Designing an antibody against a Nostoc linckia head-tail adaptor protein

Target protein: MGEPFTFQPVNGQAGSKYGIFRDAYTGVDTDGVSIATVEPTIGVRLSDFSQAPRRMDICIIRGVTYRVLRSEPDGDGGSMLYLEKTGVS

Starting antibody Fv, heavy and light chains: VH: QVQLVQSGGGLVKPGGSLRLSCAASGFNFNDYYMSWIRQAPGKGLEWVSDIVLIADLIEYADFVKGRLTISRDNVKNSMYLHMNSLRVEDTAVYYCARNDPEGQVWGQGTLVTVSA VL: EIVMTQSPGTLSLSPGETATLSCRASQMPEYADAAWYQQRRGQAPRLLIYGDSDRATDTPDRFRGSGSGTDFILTISRLEPEDFAVYYCQYRTLDSATFGQGTKLEIK

In silico complex, binder last:
């Protein structure tokens, strides 16, 4: 089930889109020491976009601003967008 | 029709301040990635700032950081470039532009002259 | 700081010929892409190519952008009189959008 977010491409008009967001987290071992960091992602359908999302495009998800780092198509009309939280939220 | 109308330039002494205005008609600023670009007389283009108004995200070129800020007035559908501590090197025509390859819009440019 | 270097500085050609304009970034950040702008005398700049190779809507198909990483080329086939202008590349990164110094395309 997708949730709405605002997509602002570097080149083009902002619009409301839907995606499956997975927030960042850091795994810890039994001693509480950080062992992994999972970057935030949002899964989207490429047909929902007039131009495929690309690096430096902006996603605003749950009021937090992210930049797209890269897009990894899944070969089935979807793509996973890998995100970096920006400095202002 | 869709346009950007600029105002607010002029002559100022080094160390002085100016506010440049960029007013949009026919579209909402909040829907687009906007840019400020300048061009010194007889010289090339220089990137000044990129603005994502809906995200309140603004990037500035290093040579202007700390001296330029951007504000907006959503009622007037306008953005403002506040220029402080101006230097002779800031003398240029300043353009605002809408980043949309399907409908690009450029302001007409505003001359800022910084001279003793 | 990333420096964009365009070559040649000036290119003299006749209508109907093909122009090849080059742009090189001094270093490659992890992610970046290129754009190309045209500026005719006395006018505001105009975006031609973005995202390395995508044409803006009103850009004729004789304009082609190519390249990636740090090396980019604008090719203009079948030059028209209105194509004689100054061309700028722009290299967009996460926190900058640096322009090259320009290539003047002038009529021979």
């Amino acid at each position: 089930m997708g949730e709405p977010f605002t997509f602002q491409p570097v080149n083009g008009q902002a619009g409301s889109k839907y995606g499956i967001f997975r927030d960042a987290y850091t795994g810890v071992d039994t001693d509480g020491v950080s062992i992994a960091t999972v970057e935030p992602t949002i899964g989207v359908r490429l047909s929902d976009f007039s131009q495929a999302p690309r690096r430096m495009d902006i996603c605003i998800i749950r009021g937090v601003t992210y930049r797209v780092l890269r897009s990894e198509p899944d070969g089935d009309g979807g793509s996973m967008l890998y995100l970096e939280k920006t400095g202002v939220s | 029709q869709v346009q950007l109308v600029q105002s607010g330039g002029g002559l100022v002494k080094p160390g002085g301040s100016l506010r440049l205005s960029c007013a949009a008609s026919g579209f909402n600023f909040n829907d687009y990635y906007m840019s400020w670009i300048r061009q010194a007389p007889g010289k090339g283009l220089e990137w000044v700032s990129d603005i994502v108004l809906i995200a309140d995200l603004i990037e500035y070129a290093d040579f202007v950081k700390g001296r330029l800020t951007i504000s907006r007035d959503n009622v007037k559908n306008s953005m403002y470039l506040h220029m402080n501590s101006l230097r002779v090197e800031d003398t240029a025509v300043y353009y605002c532009a809408r980043n949309d390859p399907e409908g690009q819009v450029w302001g007409q440019g505003t001359l800022v002259t910084v001279s003793a | 700081e990333i420096v964009m270097t365009q070559s040649p500085g000036t290119l003299s050609l006749s209508p109907g010929e093909t122009a090849t304009l080059s742009c090189r970034a001094s270093q490659m950040p992890e992610y970046a892409d290129a754009a190309w702008y045209q500026q005719r005398r006395g006018q505001a700049p105009r975006l031609l190519i973005y995202g390395d190779s995508d044409r803006a809507t009103d850009t004729p198909d004789r304009f082609r952008g190519s390249g990636s990483g740090t090396d980019f080329i604008l090719t203009i086939s079948r030059l028209e009189p209105e194509d004689f202008a100054v061309y700028y590349c722009q290299y967009r990164t996460l926190d900058s959008a640096t322009f090259g110094q320009g290539t003047k395309l002038e009529i021979k």

The site combines target loops at Pro9 to Ala14, Ser50 to Gln51 and Arg54 to Arg55 with strand residues including Gln8, Met56, Ile60, Thr65, Arg67 and Leu69. Numbering runs sequentially along each chain. Antibody residues are marked heavy or light, and all others belong to the target. Every structure and every effect on binding described here comes from computation, not experiment. Each round modifies the parent sequence, the best design so far.

What does heavy E102L, in CDR-H3, do? Result: predicted affinity is essentially unchanged, and the parent sequence stays. Neither glutamate nor leucine makes steady contact with the target, so the extra hydrophobic surface probably has nothing to bury against.

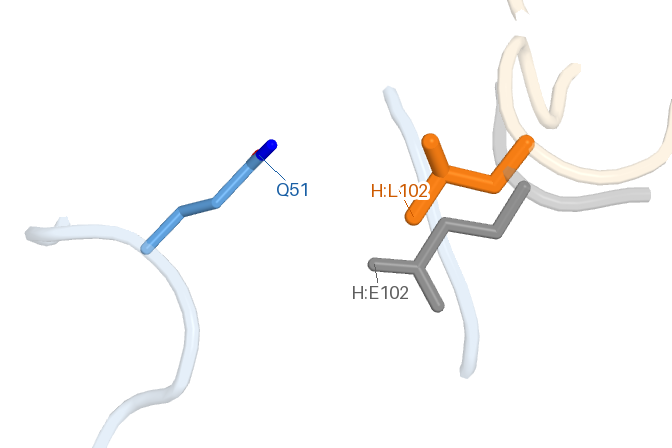
Heavy E102L and Gln51, with the old side chain gray, the new one orange and target residues blue. Throughout, dashed lines are the polar contacts of just the one model drawn; the description keeps to bonds found in a majority of the models.

What about light L94F, in CDR-L3? Result: it is predicted to strengthen binding and becomes the parent sequence. Leucine lies against Arg55 and Met56, whereas phenylalanine lies against Met56, Arg67 and Leu69, keeping the backbone hydrogen bond to Arg67. A broad ring plausibly covers these long side chains better. Nearby, light Ala32 gains a backbone hydrogen bond to Arg55, and light Asp52 a salt bridge with it.

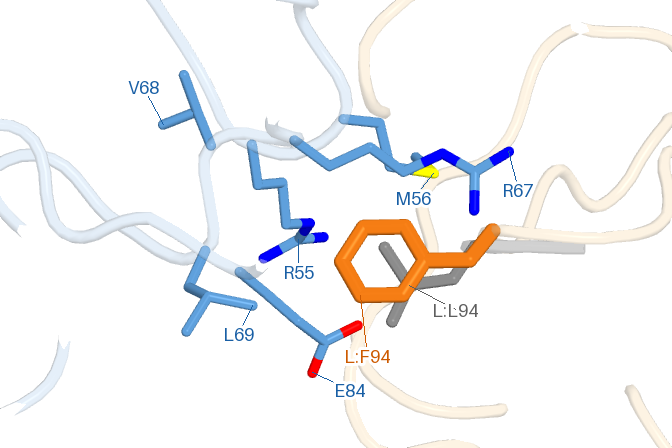
Light L94F with Arg55, Met56, Arg67 and Leu69.

How does CDR-H3 respond to heavy D100G? Result: predicted affinity increases, and the replacement is carried forward. Aspartate rests on Gly12, while glycine only grazes Asn11 and Gly12. Heavy Asn99 loses its backbone hydrogen bond to Gly12, and heavy Asp31 gains one to Gln8. The benefit may come from letting the loops settle differently.

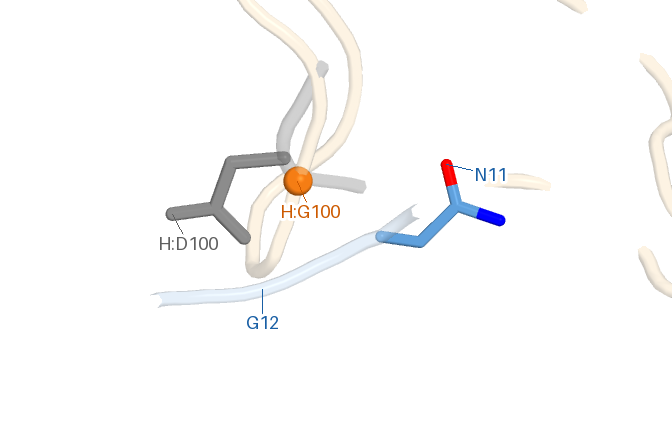
Heavy D100G beside Asn11 and Gly12.

What follows from light A32V, in CDR-L1? Result: it is predicted to weaken binding and is dropped. Valine reaches Met56, but alanine's backbone hydrogen bond to Arg55 disappears. The branched side chain may push the backbone out of position.

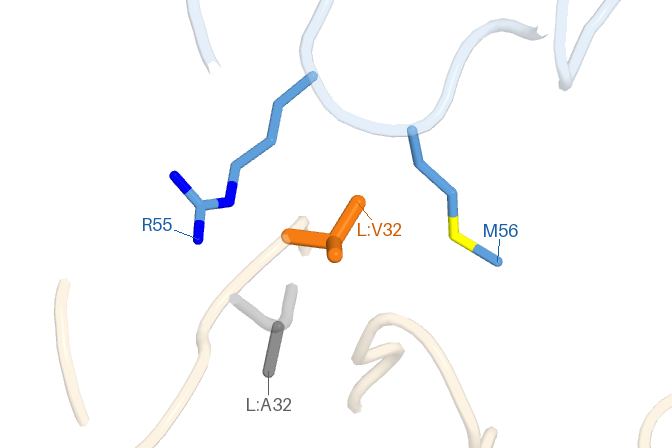
Light A32V with Arg55 and Met56.

And heavy A55V, in CDR-H2? Result: predicted affinity decreases sharply, so alanine stays. Valine keeps the Ile60 contact and adds Thr65, while heavy Ile54 loses Thr6 and light Tyr50 loses Asn11. These small shifts do not readily explain so large a penalty.

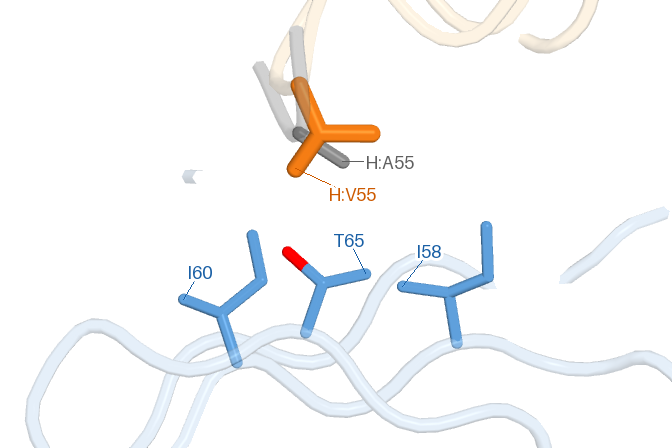
Heavy A55V facing Ile58, Ile60 and Thr65.

What happens with light T93L, in CDR-L3? Result: it is predicted to destabilize the complex considerably and is rejected. Both residues merely brush Met56. Elsewhere, the salt bridge from light Asp52 to Arg55 goes, while one from heavy Glu59 to Arg67 appears. The cost may be indirect, through a change in loop shape.

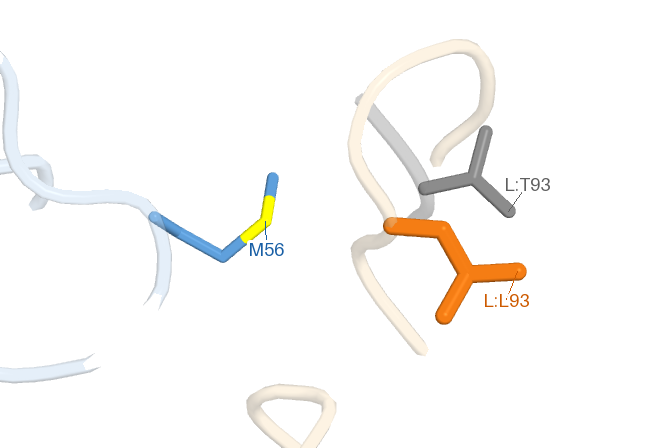
Light T93L near Met56.

How does heavy D31N with light R92H/F94I fare? Result: predicted affinity decreases, and none is kept. In CDR-H1, heavy Asn31 retains the backbone bonds to Gln8 and Ala14 but loses aspartate's hold on Gln13. Light His92 scarcely reaches Met56, which arginine lies against. Light Ile94 keeps Arg67 but gives up Met56 and Leu69. Any of these losses could contribute.

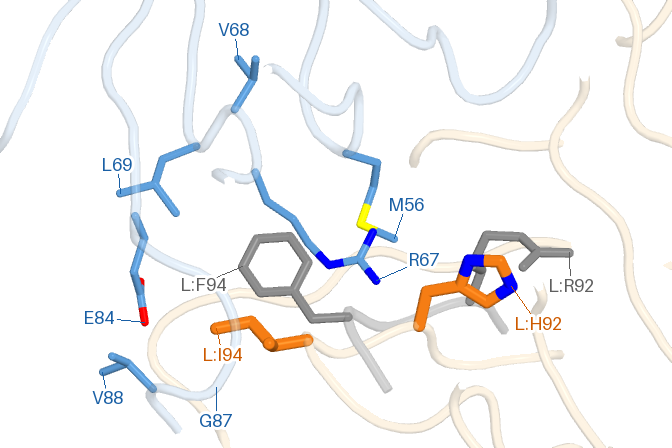
Light R92H/F94I with Met56, Arg67 and Leu69.

What does heavy A55S bring? Result: it is predicted to weaken binding, leaving the parent sequence in place. Serine touches Thr65 as well as Ile60, and heavy Ile54 loses Gln8. A hydroxyl may be poorly suited beside Ile60, though polarity cannot explain the valine result.

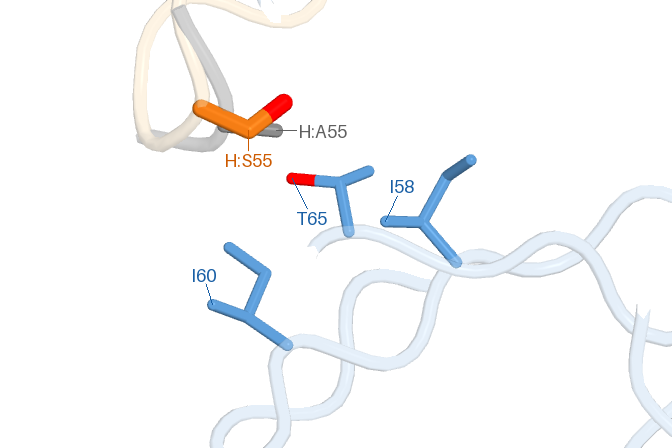
Heavy A55S with Ile58, Ile60 and Thr65.

What is the effect of light R92F? Result: predicted affinity decreases steeply, and arginine is retained. Phenylalanine makes only glancing contact with Met56, even though both are hydrophobic. Arginine's long, flexible chain may follow a path that a rigid ring cannot.

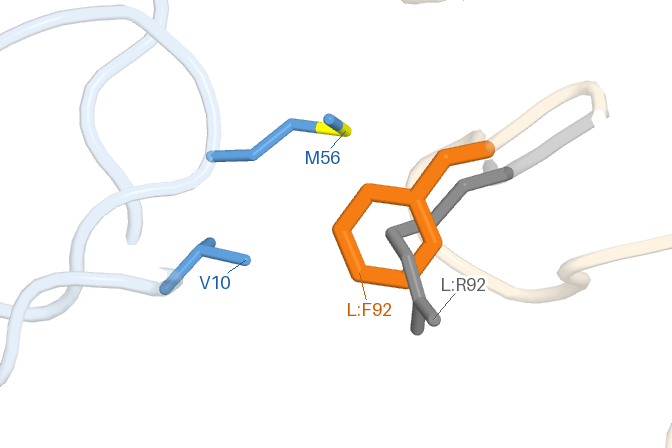
Light R92F near Val10 and Met56.

Where does heavy G100L lead? Result: it is predicted to destabilize the complex, so glycine stays. Leucine presses against Asn11 and Gly12, which glycine only skims. This polar stretch with exposed backbone probably offers little reward for hydrophobic bulk.

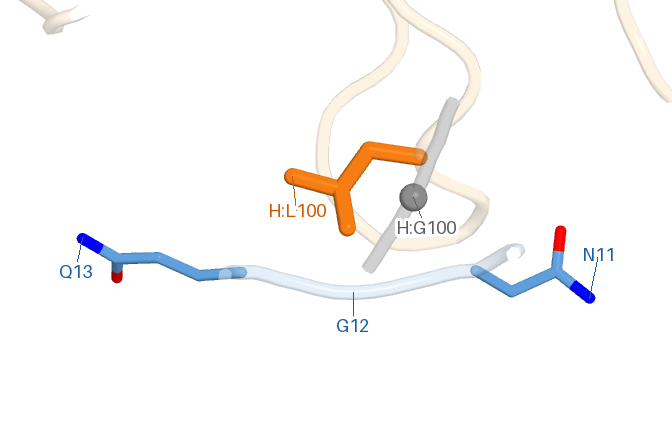
Heavy G100L with Asn11, Gly12 and Gln13.

What if light F94L restores the starting residue? Result: predicted affinity decreases, and phenylalanine remains. Leucine holds Met56 and Arg67, including the backbone bond, but falls short of Leu69. This agrees with the earlier forward replacement and suggests that the ring fills this surface better.

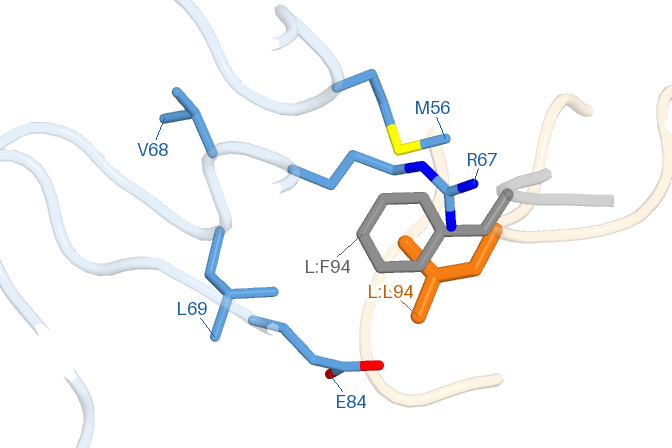
Light F94L with Met56, Arg67 and Leu69.

How does light R92S compare? Result: it is predicted to weaken binding and is set aside. Serine hardly meets Met56, and no other contact changes. Since a small side chain and a ring both lose this packing, arginine's reach is a likely reason for the preference.

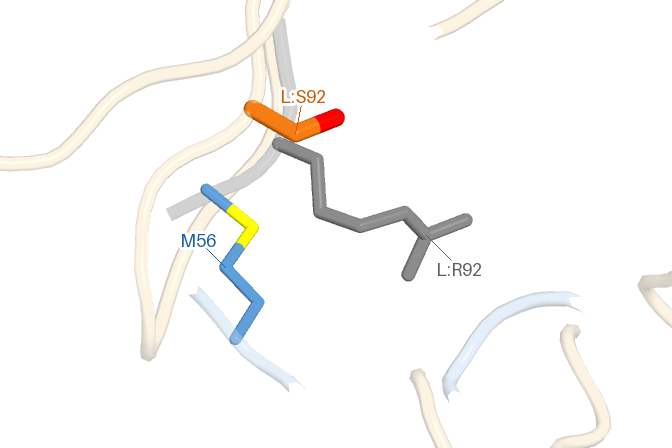
Light R92S beside Met56.

What comes of heavy A55I/G100D/P101A? Result: the combination is predicted to stabilize the complex and becomes the parent sequence. Heavy Ile55 spans Ile60 and Thr65, and the restored heavy Asp100 lightly touches Asn11, Gly12 and Gln51. Heavy Ala101 trades proline's packing on Gly12 for a backbone hydrogen bond with Asn11, possibly because alanine has the amide hydrogen that proline lacks. Heavy Tyr33 also gains Gln8 and Pro9. No single replacement can be credited, particularly as valine and serine reach Thr65 too without benefit.

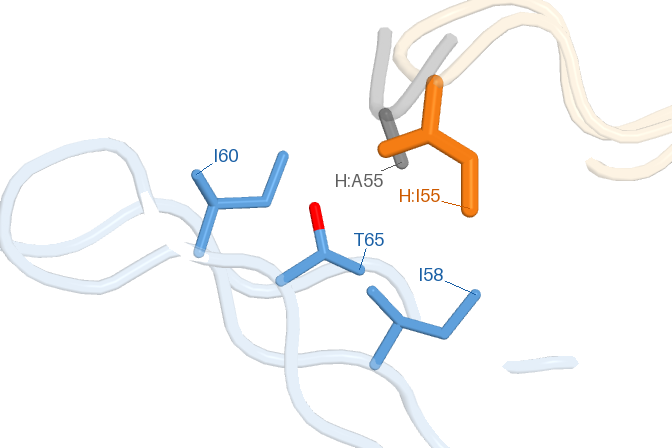
Heavy A55I against Ile58, Ile60 and Thr65.

What about heavy D100I with light Y31L/D52N? Result: predicted affinity decreases greatly, and all are discarded. Heavy Ile100 settles on Asn11, while the backbone bonds from heavy Asn99 to Gly12 and heavy Ala101 to Asn11 vanish. Light Leu31 adds Arg55, Met56 and Arg67 to tyrosine's Leu69 contact, but neutral light Asn52, in CDR-L2, cannot keep the Arg55 salt bridge. The lost polar interactions may outweigh the added packing, although the causes cannot be separated.

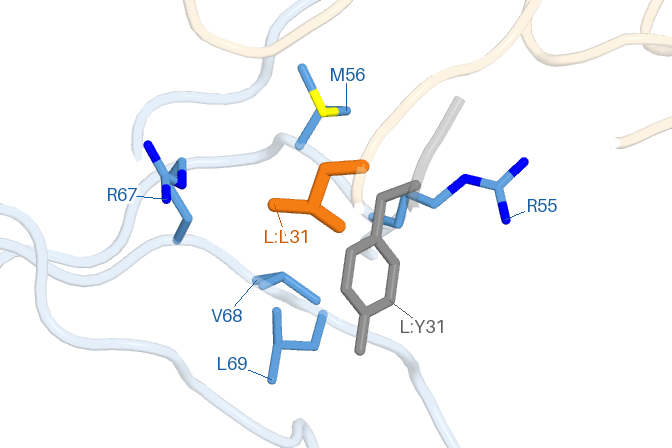
Light Y31L with Arg55, Met56, Arg67 and Leu69.

What does heavy I55H change? Result: it is predicted to weaken binding, so isoleucine stays. Histidine keeps Ile60 but loses Thr65, and heavy Ile54 loses Gln8. A flat, polar ring seems to fit this spot less well than isoleucine.

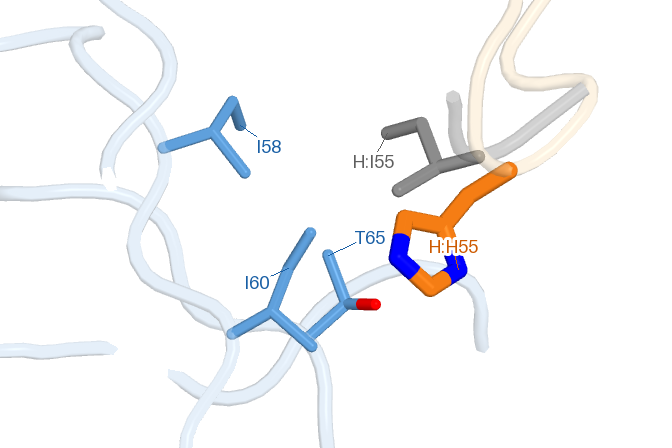
Heavy I55H near Ile58, Ile60 and Thr65.

How does heavy D100F/G103E with light F94I turn out? Result: the set is predicted to destabilize the complex and is not adopted. Heavy Phe100 rests on Gly12, whose backbone bond with heavy Asn99 is lost. Heavy position 103 has no lasting target contact before or after. Light Ile94 still touches Arg67 but loses the backbone bond to it, along with Met56 and Leu69. The changes at heavy 100 and light 94 both resemble earlier setbacks, but neither is isolated here.

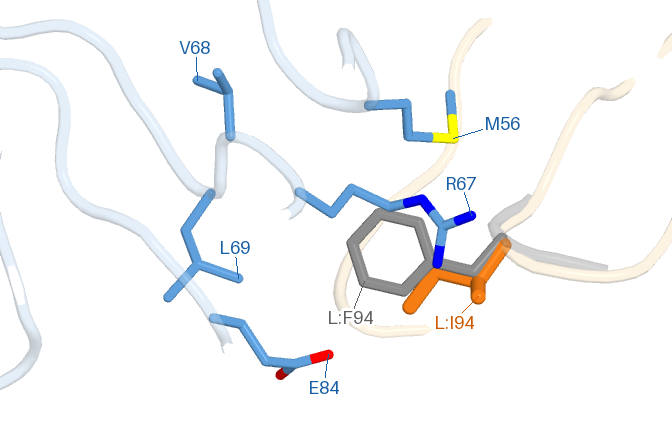
Light F94I with Met56, Arg67 and Leu69.

What does the framework replacement light Y50F do? Result: predicted affinity stays about level, and the parent sequence stands. Phenylalanine keeps tyrosine's Asn11 contact and adds Gln51 and Arg54. The hydroxyl appears dispensable, and the extra contacts bring no clear gain.

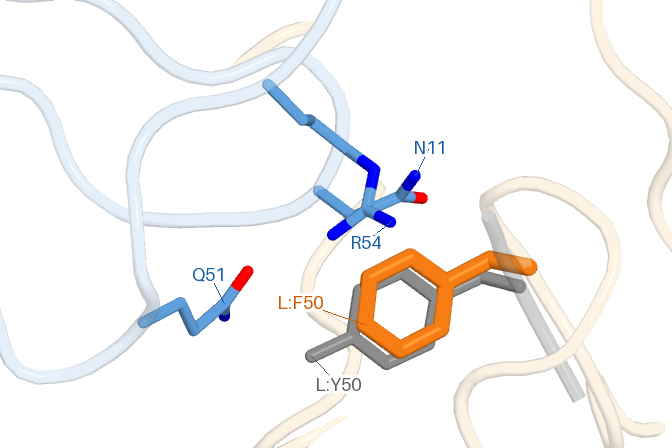
Light Y50F with Asn11, Gln51 and Arg54.

And light F94Y? Result: it is predicted to leave binding much the same, and phenylalanine is kept. Tyrosine lies against Met56 and Arg67 and picks up Arg55, but loses Leu69 and the backbone bond to Arg67. That this costs so little suggests the aromatic ring matters more than either lost contact.

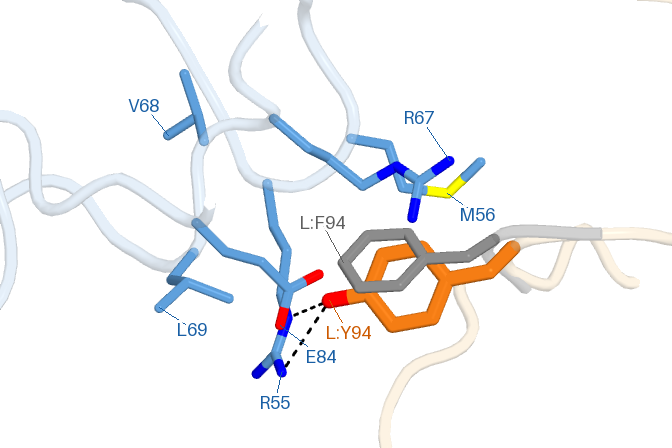
Light F94Y with Arg55, Met56, Arg67 and Leu69.

The best design overall carries heavy A55I/P101A and light L94F, with heavy position 100 back at its starting aspartate. It is predicted to bind far more strongly than the starting antibody, and its interface is modelled with confidence.

Final sequence: VH: QVQLVQSGGGLVKPGGSLRLSCAASGFNFNDYYMSWIRQAPGKGLEWVSDIVLIIDLIEYADFVKGRLTISRDNVKNSMYLHMNSLRVEDTAVYYCARNDAEGQVWGQGTLVTVSA VL: EIVMTQSPGTLSLSPGETATLSCRASQMPEYADAAWYQQRRGQAPRLLIYGDSDRATDTPDRFRGSGSGTDFILTISRLEPEDFAVYYCQYRTFDSATFGQGTKLEIK

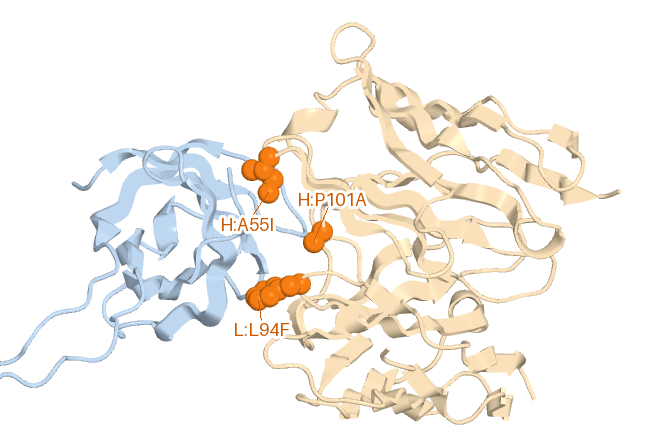
The final complex, with the target pale blue, the antibody pale orange and side chains that differ from the start as orange spheres.

What, then, does this target want from a binder? Around Met56, Arg67 and Leu69, the predictions favor an aromatic ring at light 94, either phenylalanine or tyrosine, with arginine at light 92 reaching Val10 and Met56. They also favor alanine over valine at light 32 and threonine over leucine at light 93.

Along the loop from Asn11 to Ala14, the favored design forms backbone hydrogen bonds through heavy Asp31, Asn99 and Ala101, with heavy Tyr32 and Tyr33 packing on and beside the loop. Heavy 100 takes glycine or aspartate, depending on context. Ile60 and Thr65 are covered by isoleucine at heavy 55, which beats histidine but improves on alanine only as tested alongside other replacements. The target's arginines meet acidic partners: light Asp33 for Arg54, light Asp52 for Arg55 and heavy Glu59 for Arg67, though the value of each salt bridge is not established.

The predictions argue against hydrophobic bulk at heavy 100, valine or serine at heavy 55, and phenylalanine or serine at light 92. At this site, touching more target residues does not by itself raise predicted affinity.